Nanobody variants against the mRNA interferase MazF

The surface of MazF that this nanobody covers lies at the target's C-terminal end, where a helical stretch runs into a loop at the tail. Aromatic and aliphatic side chains sit there among many acidic ones. All structures and binding outcomes described here are computed, and none has been measured.

Target sequence: MAKSYIPERNHIIWLDFEPTKGKEIRKYRPTLVLSSKEYNGATGLVICCPISTSIRGGNTEVPVNNLDQPSVVAASLIQTLSWKDRKAKFITEAEHPVMDEVLYRIIPLIGADQLFEESI

Starting nanobody: EVQLVESGGGVVQPGGSLRLSCAASGFTSNTLYLYWYRQAAGIERELIASINILGDTKYADSVKGRFTISRDNSENTMYLQMNSLRAEDTGLYYCVKRDIDLGSPITVTYVWGQGTLVTVSS

This is the structural model for those sequences.
Amino acid sequence: MAKSYIPERNHIIWLDFEPTKGKEIRKYRPTLVLSSKEYNGATGLVICCPISTSIRGGNTEVPVNNLDQPSVVAASLIQTLSWKDRKAKFITEAEHPVMDEVLYRIIPLIGADQLFEESI
Amino acid sequence: EVQLVESGGGVVQPGGSLRLSCAASGFTSNTLYLYWYRQAAGIERELIASINILGDTKYADSVKGRFTISRDNSENTMYLQMNSLRAEDTGLYYCVKRDIDLGSPITVTYVWGQGTLVTVSS
């Protein structure tokens, strides 16, 4: 049993996504890892958001500037995928403030902002 | 450091309209919520409107349908459009910025404006 790489939070990795329905072609896509190295290693899974060069300017897109092409994290498209079965390969780490900006969008999308609510 | 400055308050007759502005200076990328509160004399502050980073809005029942919160992303400015004003809307109106810092530990801070006075009287 040997493996040298386990995805970590804030890594950007290549990941082999399942084909979408219809006419789309399966391909590797850059992906931002949200889940911890400990979770990823223990489960063989990664919680992640895809990165796309299709930039629409929406409120849930977060720019990524350290890849070969201008890209955005699709912060609302959270997925849990097997990194072991999907040929995960490290690309780089996300630069500040990408992860924070993604989390600031995820927090209200999943209602976690209510955990920080204080009465005035 | 963030500072908030309200403007647009004044004296208006019942049934009238006012538009309040709240200008924020400084870095705002970690802002989860912007709020309008109001306080009449002798009464606790009342949260009347909120808008989050996604553009979702909420209103107190007392102002729903009459007040509209909005945000100008390019100018770091929040607005409160107040229509069909009533005497009970009289009070000091505050804008409030709620920031979350995802560091260790996670912290939540509030930045309050100084308030702008709205008086509705005939």

Residues are numbered sequentially along each chain, without an antibody numbering scheme. In the starting model, CDR1 hydrogen-bonds through Ser29 to target Glu101 and through Tyr33 to target Asp113. Leu54 of CDR2 rests on target Arg105, Pro108 and Leu109, while CDR3 gathers around target Tyr104 and Phe116. This design is the first running best, and each mutant is built on the running best of the moment.

The I53W mutant is predicted to associate with the target about as readily as the running best. Ile53 in CDR2 only grazes the target, whereas tryptophan lies against target Asn59, Arg105 and Pro108 and hydrogen-bonds to the backbone of Tyr104. Other contacts shift in both directions: the binder adds hydrogen bonds to target Asp113, but its Arg98 stops packing against target Phe116 and its Ile100 loses a backbone hydrogen bond to target Tyr104. Gains and losses may cancel, and Ile53 stays.

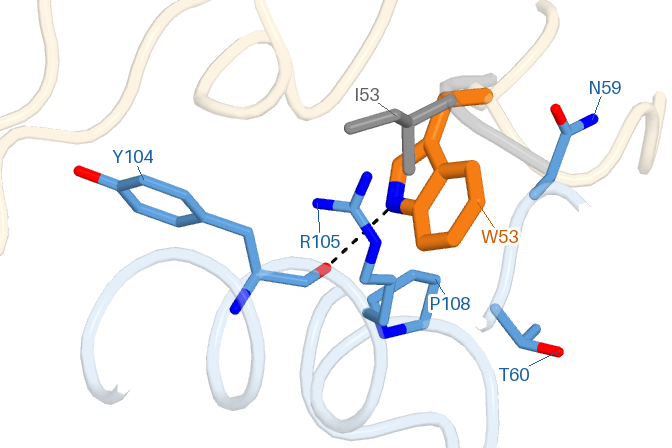
I53W near target Asn59, Tyr104, Arg105 and Pro108, with the old side chain gray, the new one orange and target residues blue. In every panel, a dashed line is a polar contact in that particular model; the text counts only contacts that most of the models share.

Our model suggests that L102H with V108L hinders recognition of the target. Both CDR3 positions make nonpolar contacts beforehand, Leu102 with target Leu103, Tyr104 and Ile107, and Val108 with target Phe116. The mutant cannot be placed reliably. A polar histidine may suit that oily patch poorly, or the larger leucine may crowd Phe116, but the two effects cannot be separated. Neither mutation is kept.

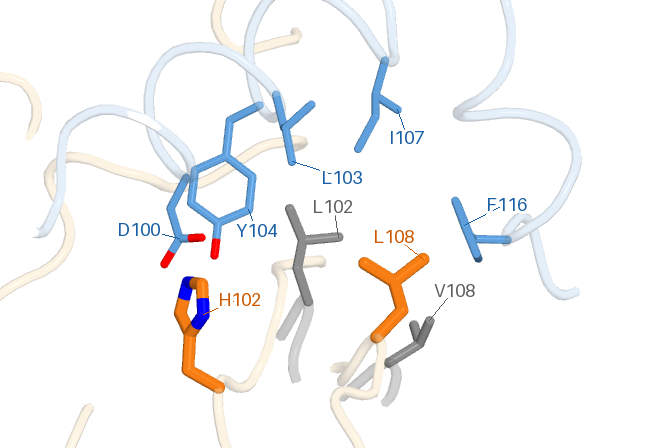
L102H and V108L, laid onto the earlier pose, with target Leu103, Tyr104, Ile107 and Phe116.

With D101N in place, predicted binding stays level. This CDR3 residue only brushes target Tyr104, whether it is aspartate or asparagine. Its negative charge seems to matter little at the margin of the interface, and the running best is unchanged.

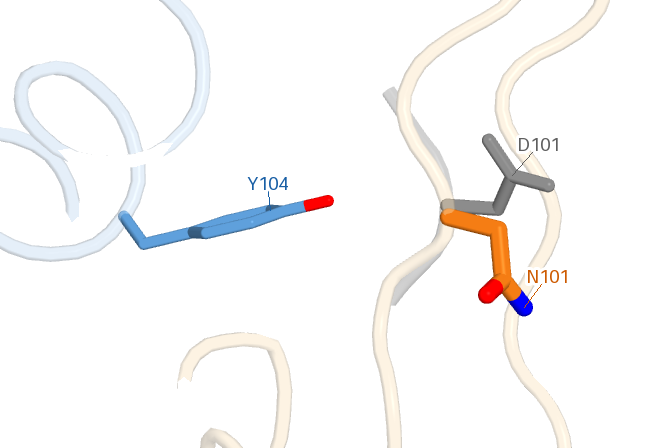
D101N beside target Tyr104.

When it comes to Y35N, modelled binding stays about where it was. Tyr35 in CDR1 makes glancing contact with target Glu117, and the shorter asparagine makes no lasting contact at all. Binder Arg98 also loses its packing against target Phe116. The tyrosine appears to contribute little in this background, and the mutation is not carried forward.

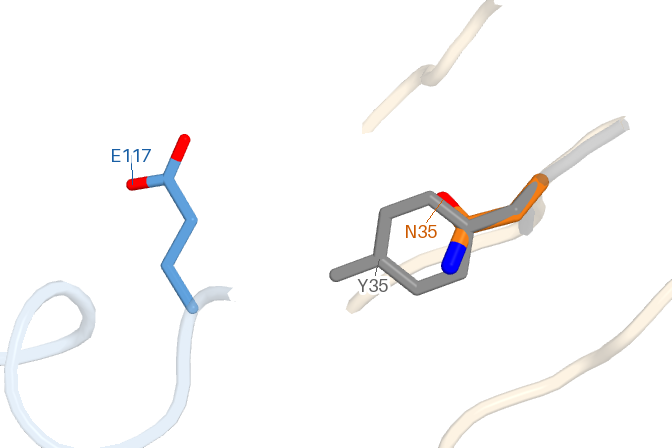
Y35N beside target Glu117.

For N52Y with V108L, the predicted outcome is a large loss of affinity. Asn52 in CDR2 sits just within reach of target Pro108, and binder Val108 leans on target Phe116. After the change, no dependable pose emerges. Both mutations add bulk, so crowding is plausible. V108L has now appeared in two poorer mutants, but never alone, so the blame remains open. Both are dropped.

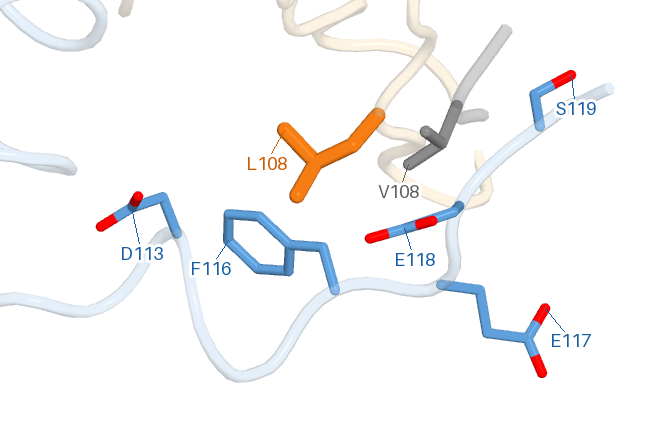
V108L with target Asp113, Phe116, Glu117 and Glu118.

Binding is next computed for Y33F with Y35D, and the result is a gain over the running best. In CDR1, Phe33 keeps the ring against target Asp113 but gives up the hydroxyl's hydrogen bond. Asp35 loses the tyrosine's faint touch on target Glu117 and finds no stable partner.

The surrounding interface also rearranges. Binder Leu32 meets target Pro108, the backbone of binder Ile53 bonds to target Asn59, and binder Arg98 moves its packing from target Phe116 to Glu118. The hydrogen bond from binder Ser29 to target Glu101 goes, as does the packing of binder Ile100 on target Tyr104. These exchanges do not clearly explain the gain. Both mutations enter the running best.

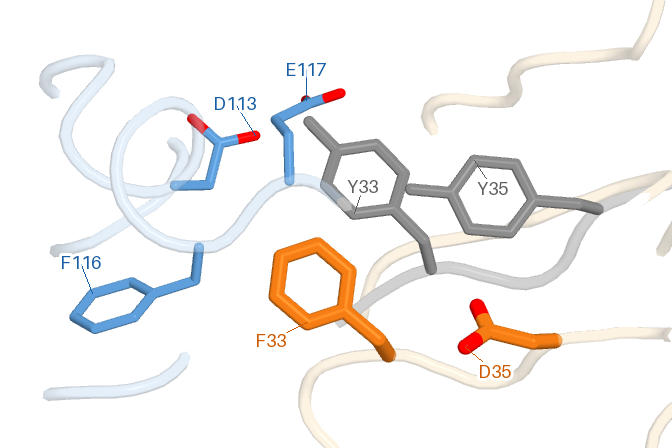
Y33F and Y35D with target Asp113, Phe116 and Glu117.

The K58Y mutant is expected to associate far less readily than the running best. Lys58 in CDR2 lies along target Glu117 and forms a salt bridge with it, and with tyrosine there the model finds no convincing placement. The likely cause is that a neutral ring cannot replace a flexible, positive side chain beside the acidic tail. Lys58 stays.

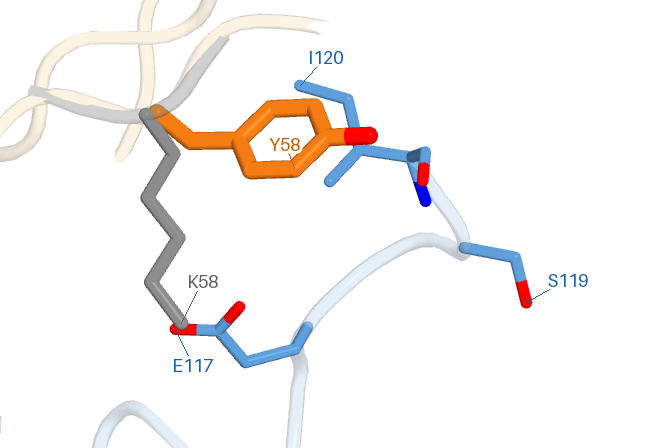
K58Y, laid onto the earlier pose, with target Glu117, Ser119 and Ile120.

Our model suggests that N52R with R98Q greatly enhances recognition of the target. Where Asn52 hardly reaches target Pro108 and Asp113, Arg52 hydrogen-bonds to the Pro108 backbone, forms a salt bridge with Asp113 and rests against Gln114. In CDR3, Gln98 gives up the arginine's hydrogen bond to the target Phe116 backbone and its packing on Glu118, and only skims both residues.

Elsewhere, binder Leu32 shifts from target Pro108 to Asp113 and Phe116, and binder Ser29 regains target Glu101, while CDR2 lets go of target Asn59 and Arg105. A long, positive side chain reaching both a carboxylate and the backbone is an attractive explanation, though this mutant does not isolate it. Both mutations are carried forward.

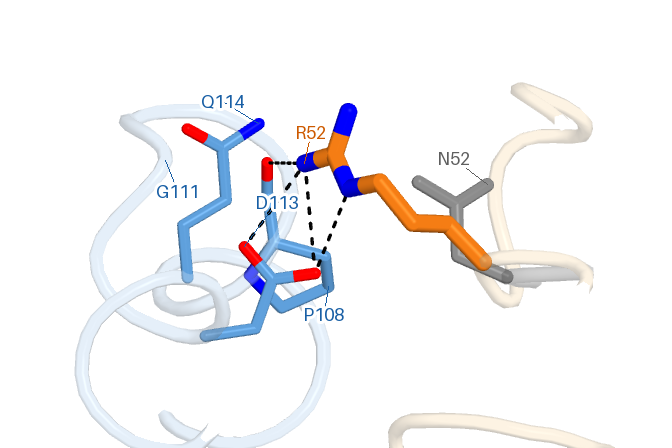
N52R, with the old binder laid onto the new pose, among target Pro108, Gly111, Asp113 and Gln114.

With F33K and I53L in place, predicted binding falls sharply. In the running best, Phe33 lies against target Asp113 and Glu117, and Ile53 against target Pro108. The mutant has no trustworthy pose to compare. Losing the ring, altering the branching at position 53, or both could upset the fit, and the pair is set aside.

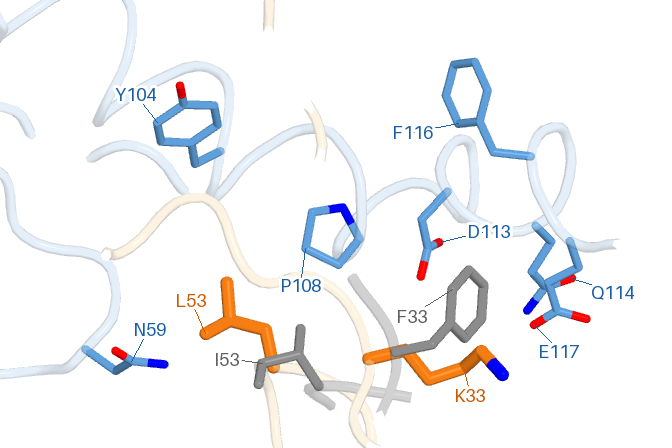
F33K and I53L with target Pro108, Asp113, Gln114 and Glu117.

As for L32F, modelled binding stays about where it was. Leu32 in CDR1 touches target Asp113 and Phe116, and phenylalanine extends that reach to Tyr104, Ile107 and Pro108. CDR3 gains hydrogen bonds involving backbone atoms, but its Ile100 comes off target Tyr104 and its Val108 off target Phe116. The larger ring may simply take over surface that its neighbours already cover. Leu32 is retained.

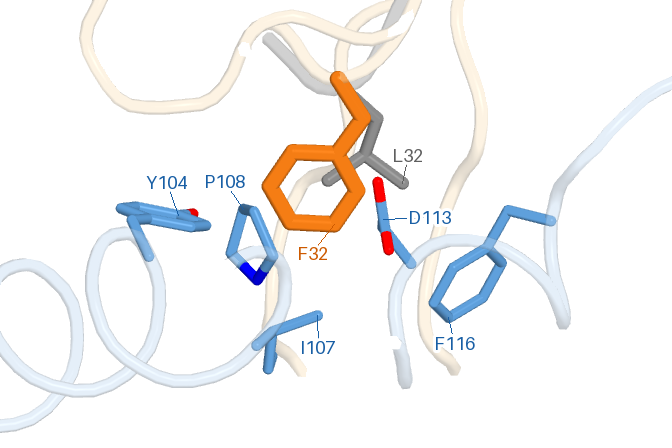
L32F among target Tyr104, Ile107, Pro108, Asp113 and Phe116.

For L32I with L102F, the prediction is a large loss of affinity. Binder Ile32 meets target Asp113 and Phe116 just as leucine does. Binder Phe102 keeps the leucine's contacts with target Asp100, Leu103 and Tyr104 and adds Ile107. The contacts do not account for the loss, a reminder that touching more residues need not mean fitting better. Neither mutation is kept.

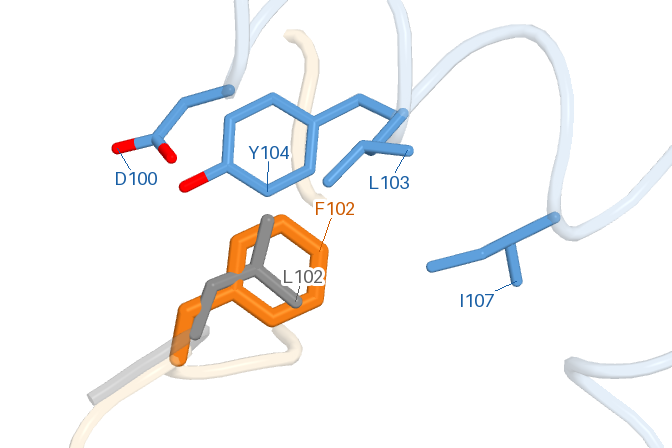
L102F with target Asp100, Leu103, Tyr104 and Ile107.

Binding is computed for R52M, and the result is a heavy loss relative to the running best. Methionine is long and flexible, but it can supply neither the arginine's salt bridge to target Asp113 nor its hydrogen bond to the Pro108 backbone, and the mutant settles into no reliable pose. This single change supports the inference that the charged tip of Arg52 matters, beyond its length. Arg52 stays.

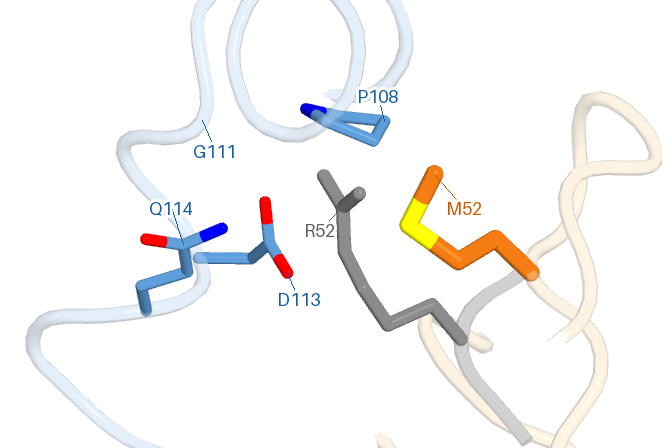
R52M with target Pro108, Gly111, Asp113 and Gln114.

The D35Y mutant is predicted to associate more readily than the running best. Asp35 has no steady partner, while the restored tyrosine lies against target Glu118 and hydrogen-bonds to its backbone. Binder Phe33 now reaches target Gln114, and binder Gln98 both rests on target Phe116 and bonds to its backbone, although binder Lys58 leaves target Ile120.

The gain may come from the new hold on the tail, from removing a negative charge near acidic residues, or both. Y35N was neutral when the tyrosine scarcely touched the target, so its value seems to depend on the background. The result also hints that Y33F drove the earlier paired gain. Tyr35 joins the running best.

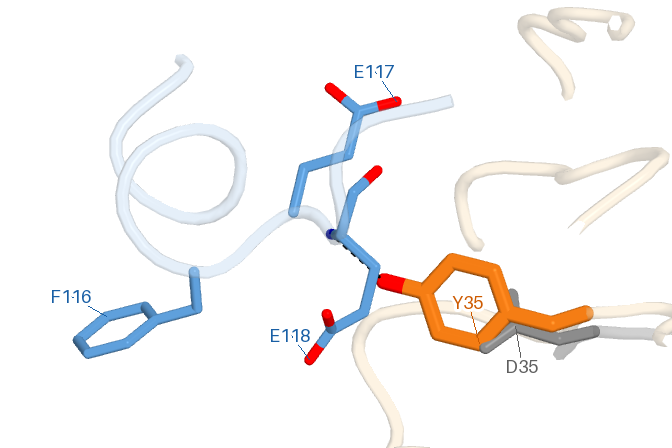
D35Y with target Phe116, Glu117 and Glu118.

Our model suggests that F33I hinders recognition of the target. Binder Phe33 spans target Asp113, Gln114 and Glu117, whereas isoleucine reaches only Glu117. A new hydrogen bond from binder Ser50 to that glutamate does not make up the difference. The position appears to need the breadth of a flat ring as well as nonpolar character, and Phe33 remains.

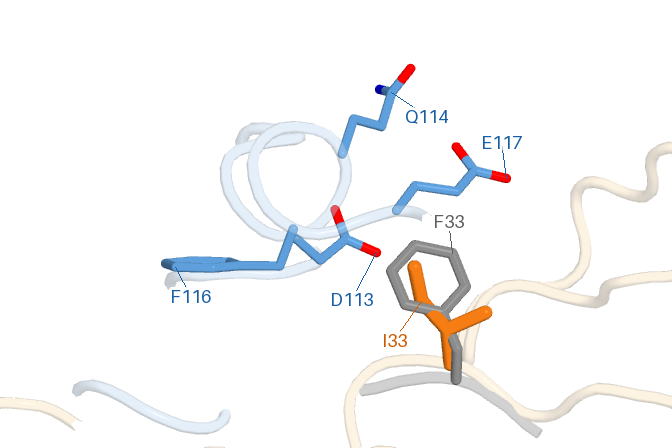
F33I with target Asp113, Gln114, Phe116 and Glu117.

With R52N and Q98Y in place, computed binding falls steeply. Binder Asn52 still hydrogen-bonds to target Asp113, but the salt bridge, the bond to the Pro108 backbone and the contact with Gln114 are gone. Binder Tyr98 rests on target Phe116 without the glutamine's bond to its backbone, and binder Val108 loses its hold on that ring. The result agrees with R52M in favoring arginine, though Q98Y may share the cost. Both are dropped.

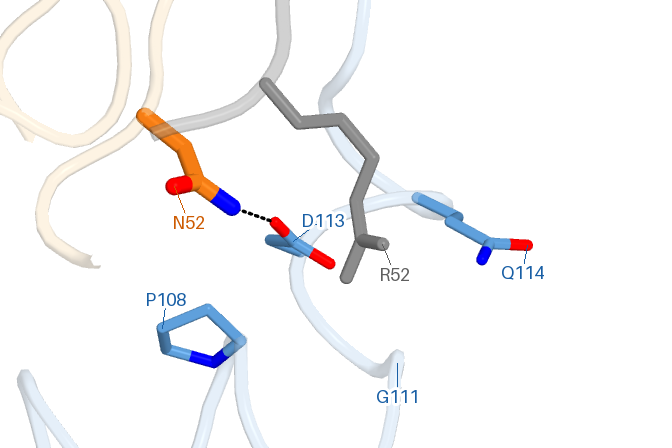
R52N with target Pro108, Gly111, Asp113 and Gln114.

When it comes to F33K alone, predicted binding gets much worse. The lysine forms a salt bridge with target Glu118 but abandons the ring's contacts with Asp113, Gln114 and Glu117. Binder Tyr35 loses its bond to the Glu118 backbone, and framework Leu47 comes away from target Glu118 and Ile120, although binder Tyr37 picks up Ile120. The charge pair seems a poor trade for this packing, and F33K may likewise explain the earlier loss alongside I53L. It is not kept.

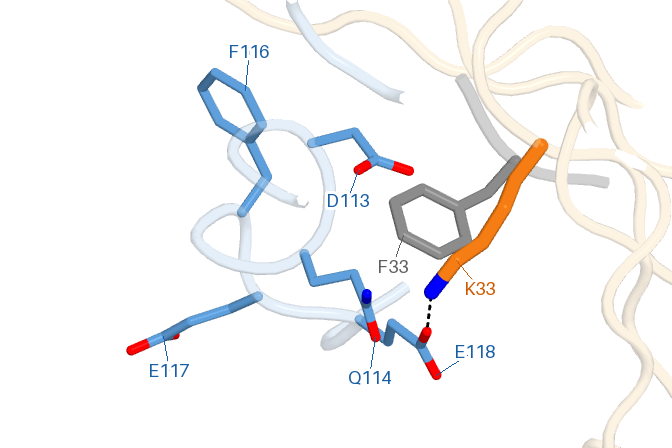
F33K with target Asp113, Gln114, Glu117 and Glu118.

For Y35R with L102I, the predicted outcome is a large loss of affinity. Binder Arg35 stays against target Glu118, exchanging the backbone hydrogen bond for a salt bridge. Binder Ile102 keeps target Leu103 and Tyr104 and swaps Asp100 for Ile107. Binder Tyr37 gains a bond to target Glu118, but the packing of Phe33 on target Gln114 and of Gln98 on target Phe116 disappears. Both of those contacts arrived with Tyr35, so its removal may matter, but L102I cannot be excluded. The running best is unchanged.

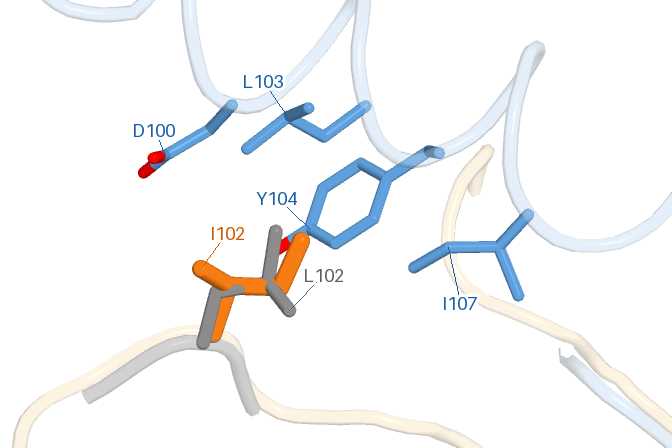
L102I with target Asp100, Leu103, Tyr104 and Ile107.

The overall best is the design reached with D35Y, which differs from the start by Y33F, N52R and R98Q. It is predicted to bind far better than the starting nanobody, and its interface is modelled with confidence.

Final nanobody: EVQLVESGGGVVQPGGSLRLSCAASGFTSNTLFLYWYRQAAGIERELIASIRILGDTKYADSVKGRFTISRDNSENTMYLQMNSLRAEDTGLYYCVKQDIDLGSPITVTYVWGQGTLVTVSS

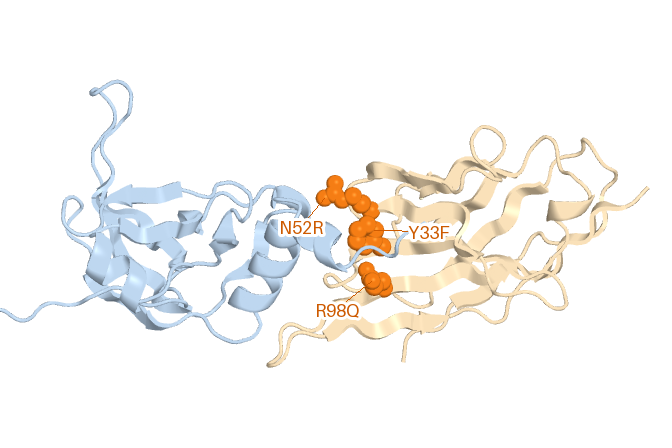
The whole final complex, with the target pale blue, the binder pale orange and the side chains that differ from the start as orange spheres.

Against this face of MazF, the predictions favor positive charge at particular places in CDR2: arginine at position 52, reaching target Asp113 and the Pro108 backbone, and lysine at 58, paired with target Glu117. In CDR1 they favor aromatic rings, with phenylalanine at 33 across target Asp113, Gln114 and Glu117, and tyrosine at 35 against target Glu118. In CDR3, the best model has Gln98 bonded to the target Phe116 backbone, while the aliphatic Ile100, Leu102 and Val108 cover the patch around target Tyr104 and Phe116. Those preferences are less certain, because positions 98, 102 and 108 change only in double mutants and position 100 is never varied.

The predictions argue against neutral replacements at binder positions 52 and 58, and against trading the ring at 33 for a branched or charged side chain. Extra bulk at 32 or 53 brings no clear benefit. Nor does this acidic surface reward positive charge everywhere: the mutants that add a salt bridge to target Glu118 while giving up aromatic packing are predicted to bind far worse.